This site asks a binder to cover exposed aromatic and aliphatic side chains while also accommodating the lysines, arginines and aspartates around them, whose charges are costly to bury without a partner. The target is a polymerase beta nucleotidyltransferase domain-containing protein from unclassified Candidatus Stahlbacteria, and the binder is an antibody Fv.

Target sequence: MKELDKIKREIIETSQSYKPREIWLFGSLLEDFDKARDIDIGISGVDKDFFRLAGRLIGVLKKYGKKVDVIPLDWLWEKEVFMKEVRKGIRLYG

Starting design: VH: EVKLVESGGGLVKPGGSLKLSCAASGFTIDDYFISWVRQTADKRLEWVASIDVKGIEIYSGSVKGRFTISRDIARNILYLQMSSLRSEDTAMYYCARYEIEDGGFHHWGQGTLVTVSS VL: DVVVTQTPLSLPVSLGDQASISCRSSEVSPHSDDDDSIEWYLQKPGQSPKLLIYKTSNLAPGVPDRFSGSGSGTDFTLKISRVEAEDLGVYYCFDTLTIQFKFGGGTKLEIK

Predicted complex (target, then binder):
Amino acid sequence: MKELDKIKREIIETSQSYKPREIWLFGSLLEDFDKARDIDIGISGVDKDFFRLAGRLIGVLKKYGKKVDVIPLDWLWEKEVFMKEVRKGIRLYG
Amino acid sequence: EVKLVESGGGLVKPGGSLKLSCAASGFTIDDYFISWVRQTADKRLEWVASIDVKGIEIYSGSVKGRFTISRDIARNILYLQMSSLRSEDTAMYYCARYEIEDGGFHHWGQGTLVTVSS
Amino acid sequence: DVVVTQTPLSLPVSLGDQASISCRSSEVSPHSDDDDSIEWYLQKPGQSPKLLIYKTSNLAPGVPDRFSGSGSGTDFTLKISRVEAEDLGVYYCFDTLTIQFKFGGGTKLEIK
Repeated sequence: MKELDKIKREIIETSQSYKPREIWLFGSLLEDFDKARDIDIGISGVDKDFFRLAGRLIGVLKKYGKKVDVIPLDWLWEKEVFMKEVRKGIRLYG
Repeated sequence: EVKLVESGGGLVKPGGSLKLSCAASGFTIDDYFISWVRQTADKRLEWVASIDVKGIEIYSGSVKGRFTISRDIARNILYLQMSSLRSEDTAMYYCARYEIEDGGFHHWGQGTLVTVSS
Repeated sequence: DVVVTQTPLSLPVSLGDQASISCRSSEVSPHSDDDDSIEWYLQKPGQSPKLLIYKTSNLAPGVPDRFSGSGSGTDFTLKISRVEAEDLGVYYCFDTLTIQFKFGGGTKLEIK
């Protein structure tokens, strides 16, 4: 899917100035792009300006008609089950 | 029309517990970053807790370990379970919806008063 | 850890005056030259807080253009070009730099 490749590139380009440790794309977008309702992004290593980065990602990606969820991976409390889901995805950066 | 209506406030003794509710309408509660913000008698505002779209809970240091934010998506209600209450928890408690993309709490409830007193 | 300091605590004015309120954060963004982390709120007596400005300088819907916000680094300012009676109340800045969100202590705008 050419749109998925564009999404991956836009995530990296928008995020790189924040010097993240890792960026993950995960969830149903990777299984069935056309049916997926969400773009799920996990980011680690951005403990300052995270909400600014999240807002910029939402703004850039909303043109794809999907809900953009940006997850601060460093802040997960009781995170082991959730991180298994993230790790099924694609590491875009780090 | 977005509306947020808090309830469950009241008078409680130190060490006690109280559960606040925020009934939301005009939007689906799990689509937004939603927070509790409190205001003490000296008019200071303090962020208390938030829950994000995936259910990740975030707490201020002053309440972590004592308060639990949660939601009932089917009923479209946000909760704040407060335990081990102290006199400094006395405040007006607001439910507010944060807009991640634009920034800011664009929608606030009217608040519910919690008084912790002997 | 982040401390947000507002000055002054009380700002007496006459109607029609220009007003200026300062907000200072103890930390600066290490990752961006763009300082969009400050929001401003007004609380009128008996009401909930209302958003005035987001991303440092953008007016919230319905906010008159006599309000403006600016700043960078650690120093941010809210200005009112001509104070009207409906502008009286307590102003708060709010910093979203870290997950531990911090409000300033408030500035009461009141008649001399």

All structures and binding outcomes here are computed, and none has been measured. Numbering is sequential along each chain and follows no antibody scheme. Binder residues are labelled heavy-chain or light-chain.

## Step 1: CDR-L1

In silico, light-chain His31Leu and Ser32Pro improve affinity over the start, giving a new working design. The leucine keeps the histidine's contact with target Tyr18 and also reaches target Asp49, while position 32 has no steady contact before or after. Extra packing or a stiffer loop could explain the gain.

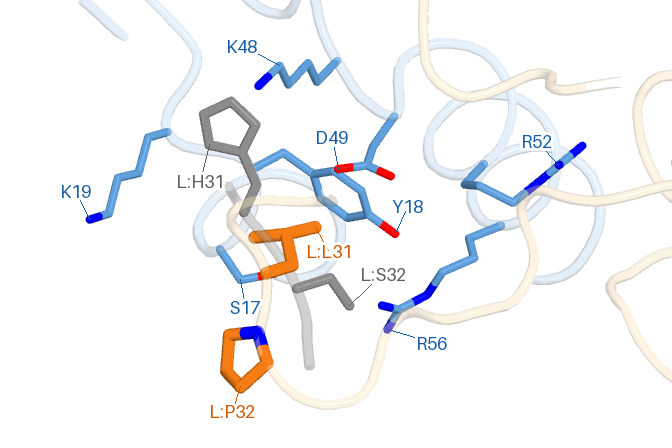
Light-chain His31Leu and Ser32Pro near target Tyr18, Asp49 and Arg52, with old side chains gray, new ones orange and target residues blue. Here and below, any dashes link polar atoms that lie close in one sampled model; the text counts only contacts that most of the models share.

## Step 2: CDR-H2 and CDR-L3

From what the model says, heavy-chain Ile58Phe with light-chain Gln100Leu likely diminishes binding sharply. Neither original residue steadily touches the target, and the variant cannot be placed reliably, so contacts do not explain the loss. The pair is discarded.

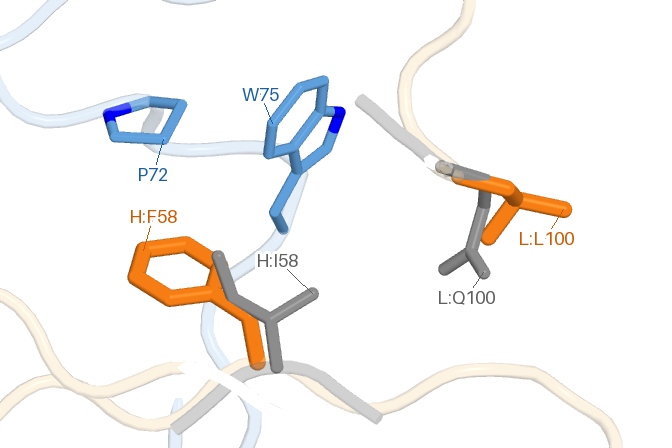
Heavy-chain Ile58Phe and light-chain Gln100Leu, with target Pro72 and Trp75.

## Step 3: CDR-L1 and CDR-L3

For light-chain Ser29Trp and Ile99Thr, the prediction is greatly reduced binding, and neither is kept. In the working design, the serine hydrogen-bonds to target Asp49 and the isoleucine rests against target Phe51 and Trp75. No dependable complex emerges for the variant, perhaps because it crowds a polar site and puts a hydroxyl against aromatic rings.

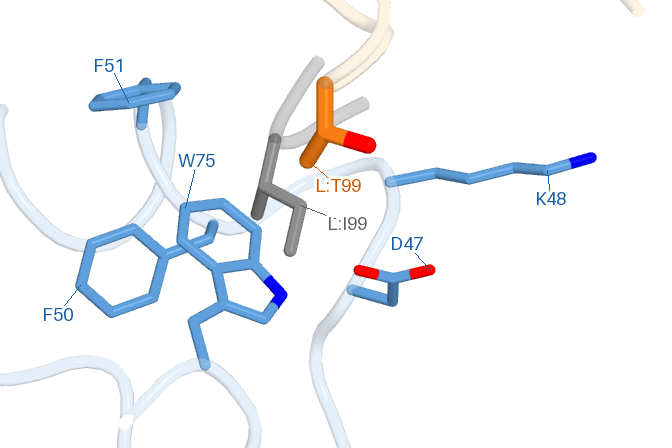
Light-chain Ile99Thr near target Phe51 and Trp75.

## Step 4: CDR-L2

The light-chain Thr56Gly and Leu59Arg variant is predicted to bind better and becomes the working design. Neither position makes steady target contact in either form. Elsewhere, light-chain Leu31 gains target Arg52 while light-chain Ile99 loses target Phe51, so the benefit is presumably indirect.

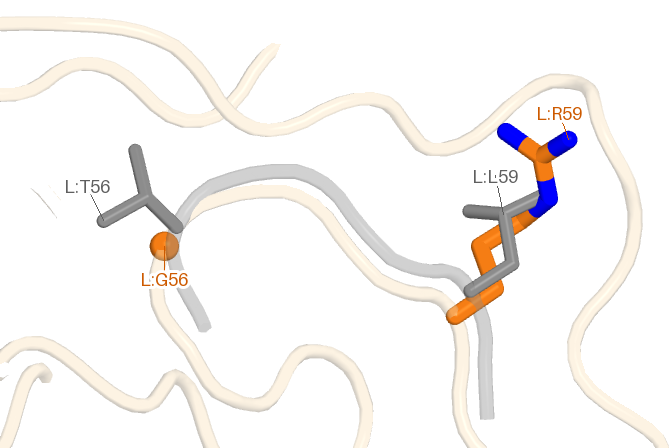
Light-chain Thr56Gly and Leu59Arg, with no target residue close enough to draw.

## Step 5: CDR-H2

Carrying heavy-chain Asp52Asn and Ile58Phe, the antibody is expected to bind better, and both are retained. Position 52 only grazes target Ile71 and Pro72 either way. The isoleucine by now touches target Trp75, and the larger phenylalanine adds Pro72, a plausible partner for an aromatic ring. Its acceptance here points to light-chain Gln100Leu as the liability in step 2, although the backgrounds differ.

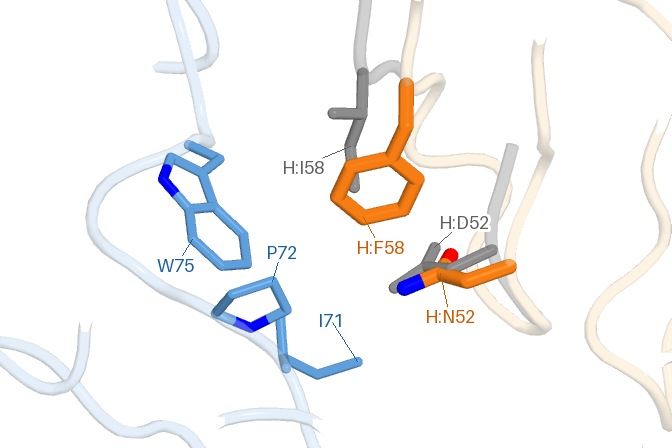
Heavy-chain Ile58Phe and Asp52Asn beside target Ile71, Pro72 and Trp75.

## Step 6: CDR-L3

By the model's reckoning, light-chain Leu97Trp and Ile99Leu make a much weaker binder, so the working design stands. The tryptophan preserves packing against target Lys48 and a backbone hydrogen bond with Asp49, and the new leucine adds target Phe50 to Phe51 and Trp75. However, light-chain Val28 and Pro30 lose target Lys48, suggesting that the reshaped loop disturbs neighbouring CDR-L1.

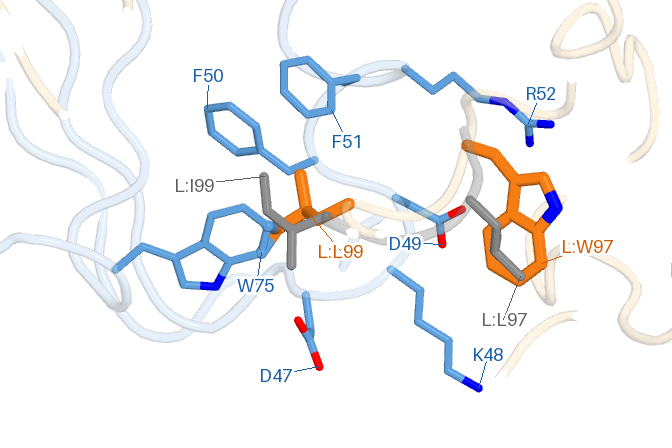
Light-chain Leu97Trp and Ile99Leu near target Lys48, Asp49, Phe51 and Trp75.

## Step 7: CDR-L1 and CDR-L3

With light-chain Pro30Trp and Phe101Ala, computed affinity declines steeply, and both are dropped. Position 30 still meets target Lys48, but alanine loses the phenylalanine's contact with target Phe51. Light-chain Leu31 also slips off target Asp49 and Arg52. Lost aromatic packing and an altered loop may both contribute.

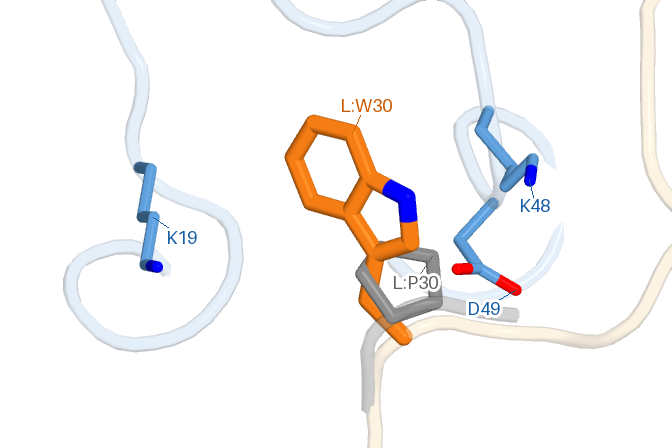
Light-chain Pro30Trp near target Lys19, Lys48 and Asp49.

## Step 8: CDR-L1 and CDR-L2

The light-chain reversions Leu31His and Gly56Thr likely have little effect on binding, according to the model, and are not adopted. Leucine lies against target Ser17, Tyr18, Asp49 and Arg52. Histidine keeps Tyr18 and hydrogen-bonds to Asp49 and the Ser17 backbone, while position 56 stays out of contact. Polar bonds may offset the lost packing, and the gains in steps 1 and 4 may owe more to the accompanying mutations.

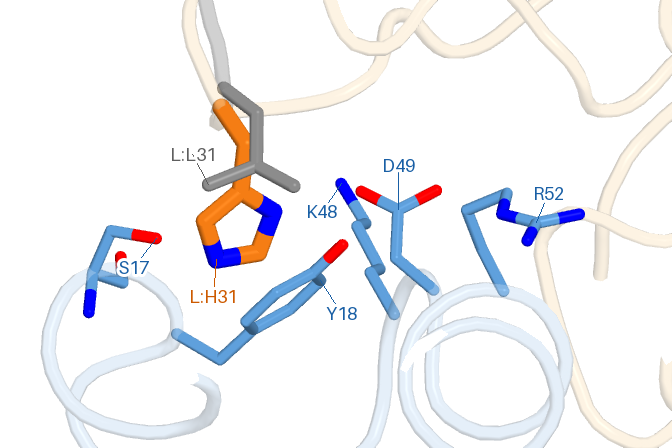
Light-chain Leu31His among target Ser17, Tyr18, Asp49 and Arg52.

## Step 9: CDR-L1

For light-chain Glu27Tyr and Asp33Gln, the prediction is far weaker binding, and the pair is rejected. Tyrosine retains packing against target Lys48 and hydrogen-bonds to Asp49, but forfeits the salt bridge to Lys48. Position 33 loses its backbone hydrogen bond to target Arg52. Removing two negative charges probably suits this basic patch poorly.

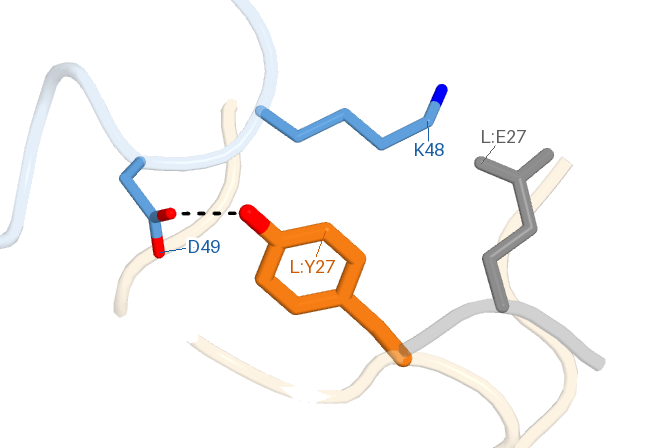
Light-chain Glu27Tyr beside target Lys48 and Asp49.

## Step 10: CDR-L1

The light-chain Ser29Thr and Pro30Ser variant is modelled as binding much worse and is dropped. Threonine preserves the hydrogen bond to target Asp49, and the new serine exchanges proline's packing against target Lys48 for further bonds to Asp49. These apparently cannot make up for proline's shape and rigidity, though threonine's branching may also interfere.

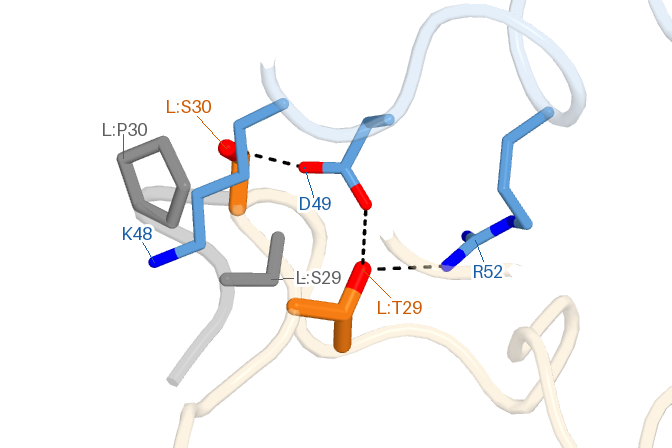
Light-chain Ser29Thr and Pro30Ser near target Lys48, Asp49 and Arg52.

## Step 11: CDR-L1 and CDR-L3

Carrying light-chain Ser29Gly and Ile99Val, the antibody is expected to bind far worse, so neither is retained. Glycine lacks the hydroxyl that bonds to target Asp49, and the shorter valine keeps target Trp75 but loses Phe51. Either truncation could be costly, as could the accompanying loss of CDR-L1 contacts with target Arg52.

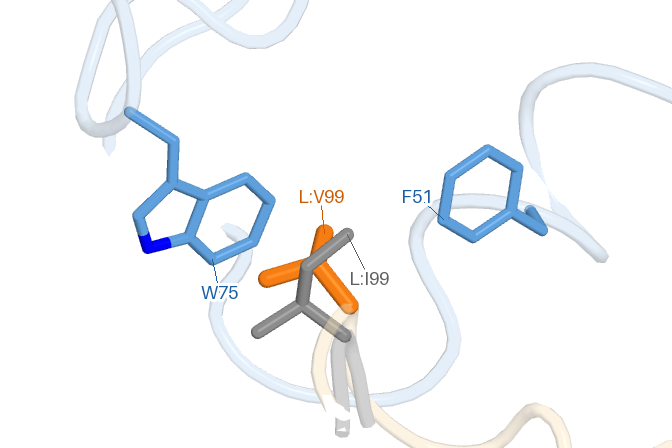
Light-chain Ile99Val beside target Phe51 and Trp75.

## Step 12: CDR-H3 and CDR-L1

By the model's reckoning, heavy-chain Glu101Leu with light-chain Pro30Val gives a much weaker binder, which is set aside. Glutamate lies along target Ile58 and Gly59 and forms a salt bridge with Lys62 on the same helix, whereas leucine keeps only Ile58. Valine still touches target Lys48 and adds a backbone hydrogen bond to Asp49. The missing charge pair and a looser loop are both plausible causes.

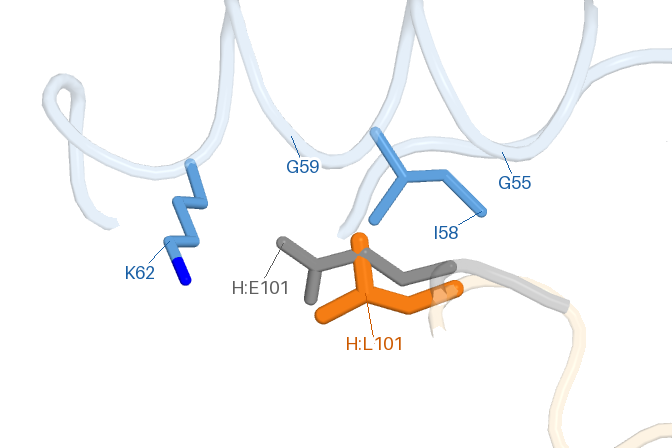
Heavy-chain Glu101Leu near target Ile58, Gly59 and Lys62.

## Step 13: CDR-L1

In silico, light-chain Glu27Asp and Asp35Gln leave affinity on par with the working design, which stays unchanged. The shorter aspartate gives up packing against target Lys48 but keeps the salt bridge, and position 35 has no steady contact either way. Together with step 9, this suggests that charge matters more than length at position 27.

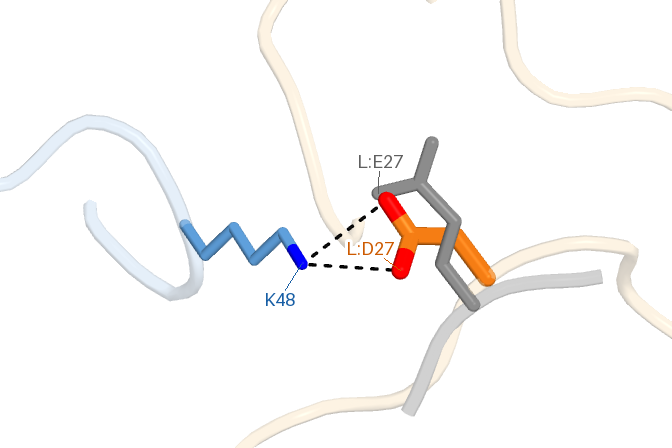
Light-chain Glu27Asp beside target Lys48.

## Step 14: CDR-H1 and CDR-H3

The model indicates that heavy-chain Asp31Ser and Glu101Lys likely diminish binding severely, and both are discarded. The original acids pair with target Lys67 and Lys62, respectively. The variant has no trustworthy bound structure, but removing both charge pairs and placing a lysine near Lys62 could account for the loss.

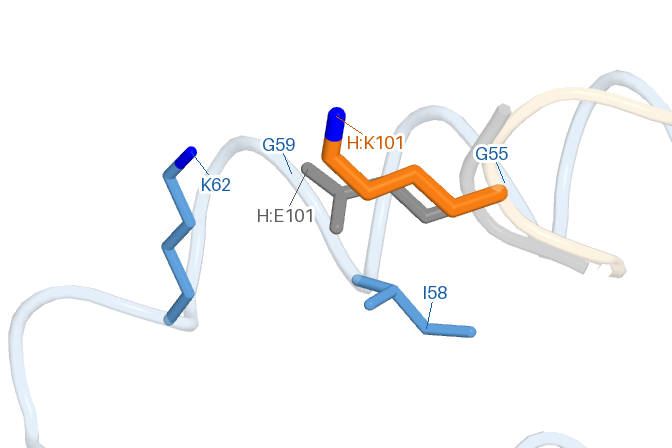
Heavy-chain Glu101Lys near target Ile58 and Lys62.

## Step 15: CDR-H3 and CDR-L1

For heavy-chain Glu101Asn with light-chain Asp33Tyr, the prediction is a large loss of binding, and the working design stands. The glutamate pairs with target Lys62, and the aspartate makes a backbone hydrogen bond to target Arg52. The variant's placement is too uncertain to assign contacts, though neutral asparagine cannot supply the salt bridge, which may be part of the cost.

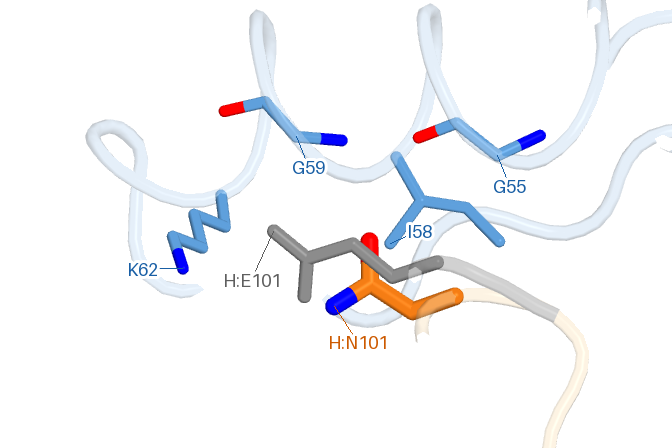
Heavy-chain Glu101Asn near target Ile58, Gly59 and Lys62.

## Step 16: CDR-H2 and CDR-L3

The variant with heavy-chain Val53Ser and light-chain Phe101Trp is predicted to bind better and is kept. Serine replaces valine's nonpolar contact with target Asp69 by a hydrogen bond, a natural match for a carboxylate. Tryptophan maintains contact with target Phe51 using a broader ring. Either or both may supply the gain.

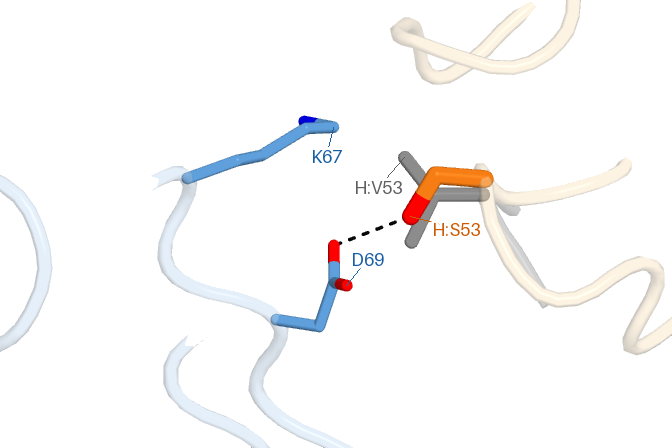
Heavy-chain Val53Ser near target Lys67 and Asp69.

## The resulting design

The best design overall comes from step 16: VH: EVKLVESGGGLVKPGGSLKLSCAASGFTIDDYFISWVRQTADKRLEWVASINSKGIEFYSGSVKGRFTISRDIARNILYLQMSSLRSEDTAMYYCARYEIEDGGFHHWGQGTLVTVSS VL: DVVVTQTPLSLPVSLGDQASISCRSSEVSPLPDDDDSIEWYLQKPGQSPKLLIYKGSNRAPGVPDRFSGSGSGTDFTLKISRVEAEDLGVYYCFDTLTIQWKFGGGTKLEIK

It carries heavy-chain Asp52Asn, Val53Ser and Ile58Phe, and light-chain His31Leu, Ser32Pro, Thr56Gly, Leu59Arg and Phe101Trp. Its predicted binding is far better than that of the start, and its interface is modelled with confidence.

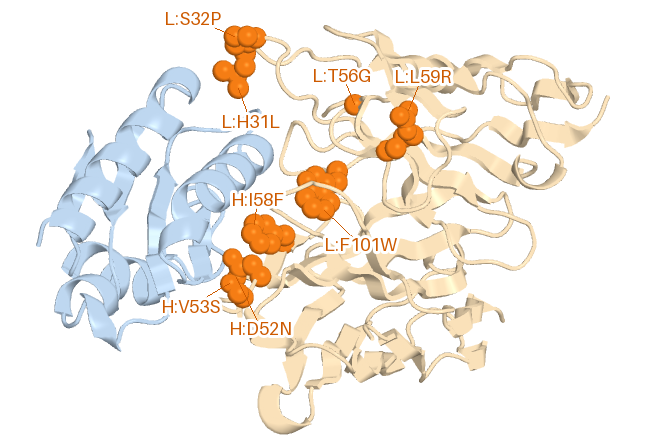
The final complex, with the target pale blue, the binder pale orange and side chains that differ from the start as orange spheres.

Because the mutations come in pairs, preferences at single positions remain inferences. The predictions favor hydrophobic cover for target Phe51, supplied by heavy-chain Phe33 and Ile100, light-chain Ile99 and an aromatic at light-chain position 101. Light-chain Ile99 also reaches target Trp75, and heavy-chain Phe58 meets target Pro72.

Around this core, they favor complementary polar groups: heavy-chain Glu101 for target Lys62, an acid at light-chain position 27 for target Lys48, light-chain Ser29 for target Asp49, and heavy-chain Ser53 for target Asp69. Heavy-chain Lys54, never varied, pairs with target Asp38, Asp40 and Asp69. Light-chain position 31 appears to accept leucine or histidine.

The predictions disfavor removing the acids that face target lysines, stripping the ring from light-chain position 101, and replacing light-chain Ser29, Pro30 or Ile99. Every variant that alters one of those three residues, even conservatively, is predicted to bind far worse.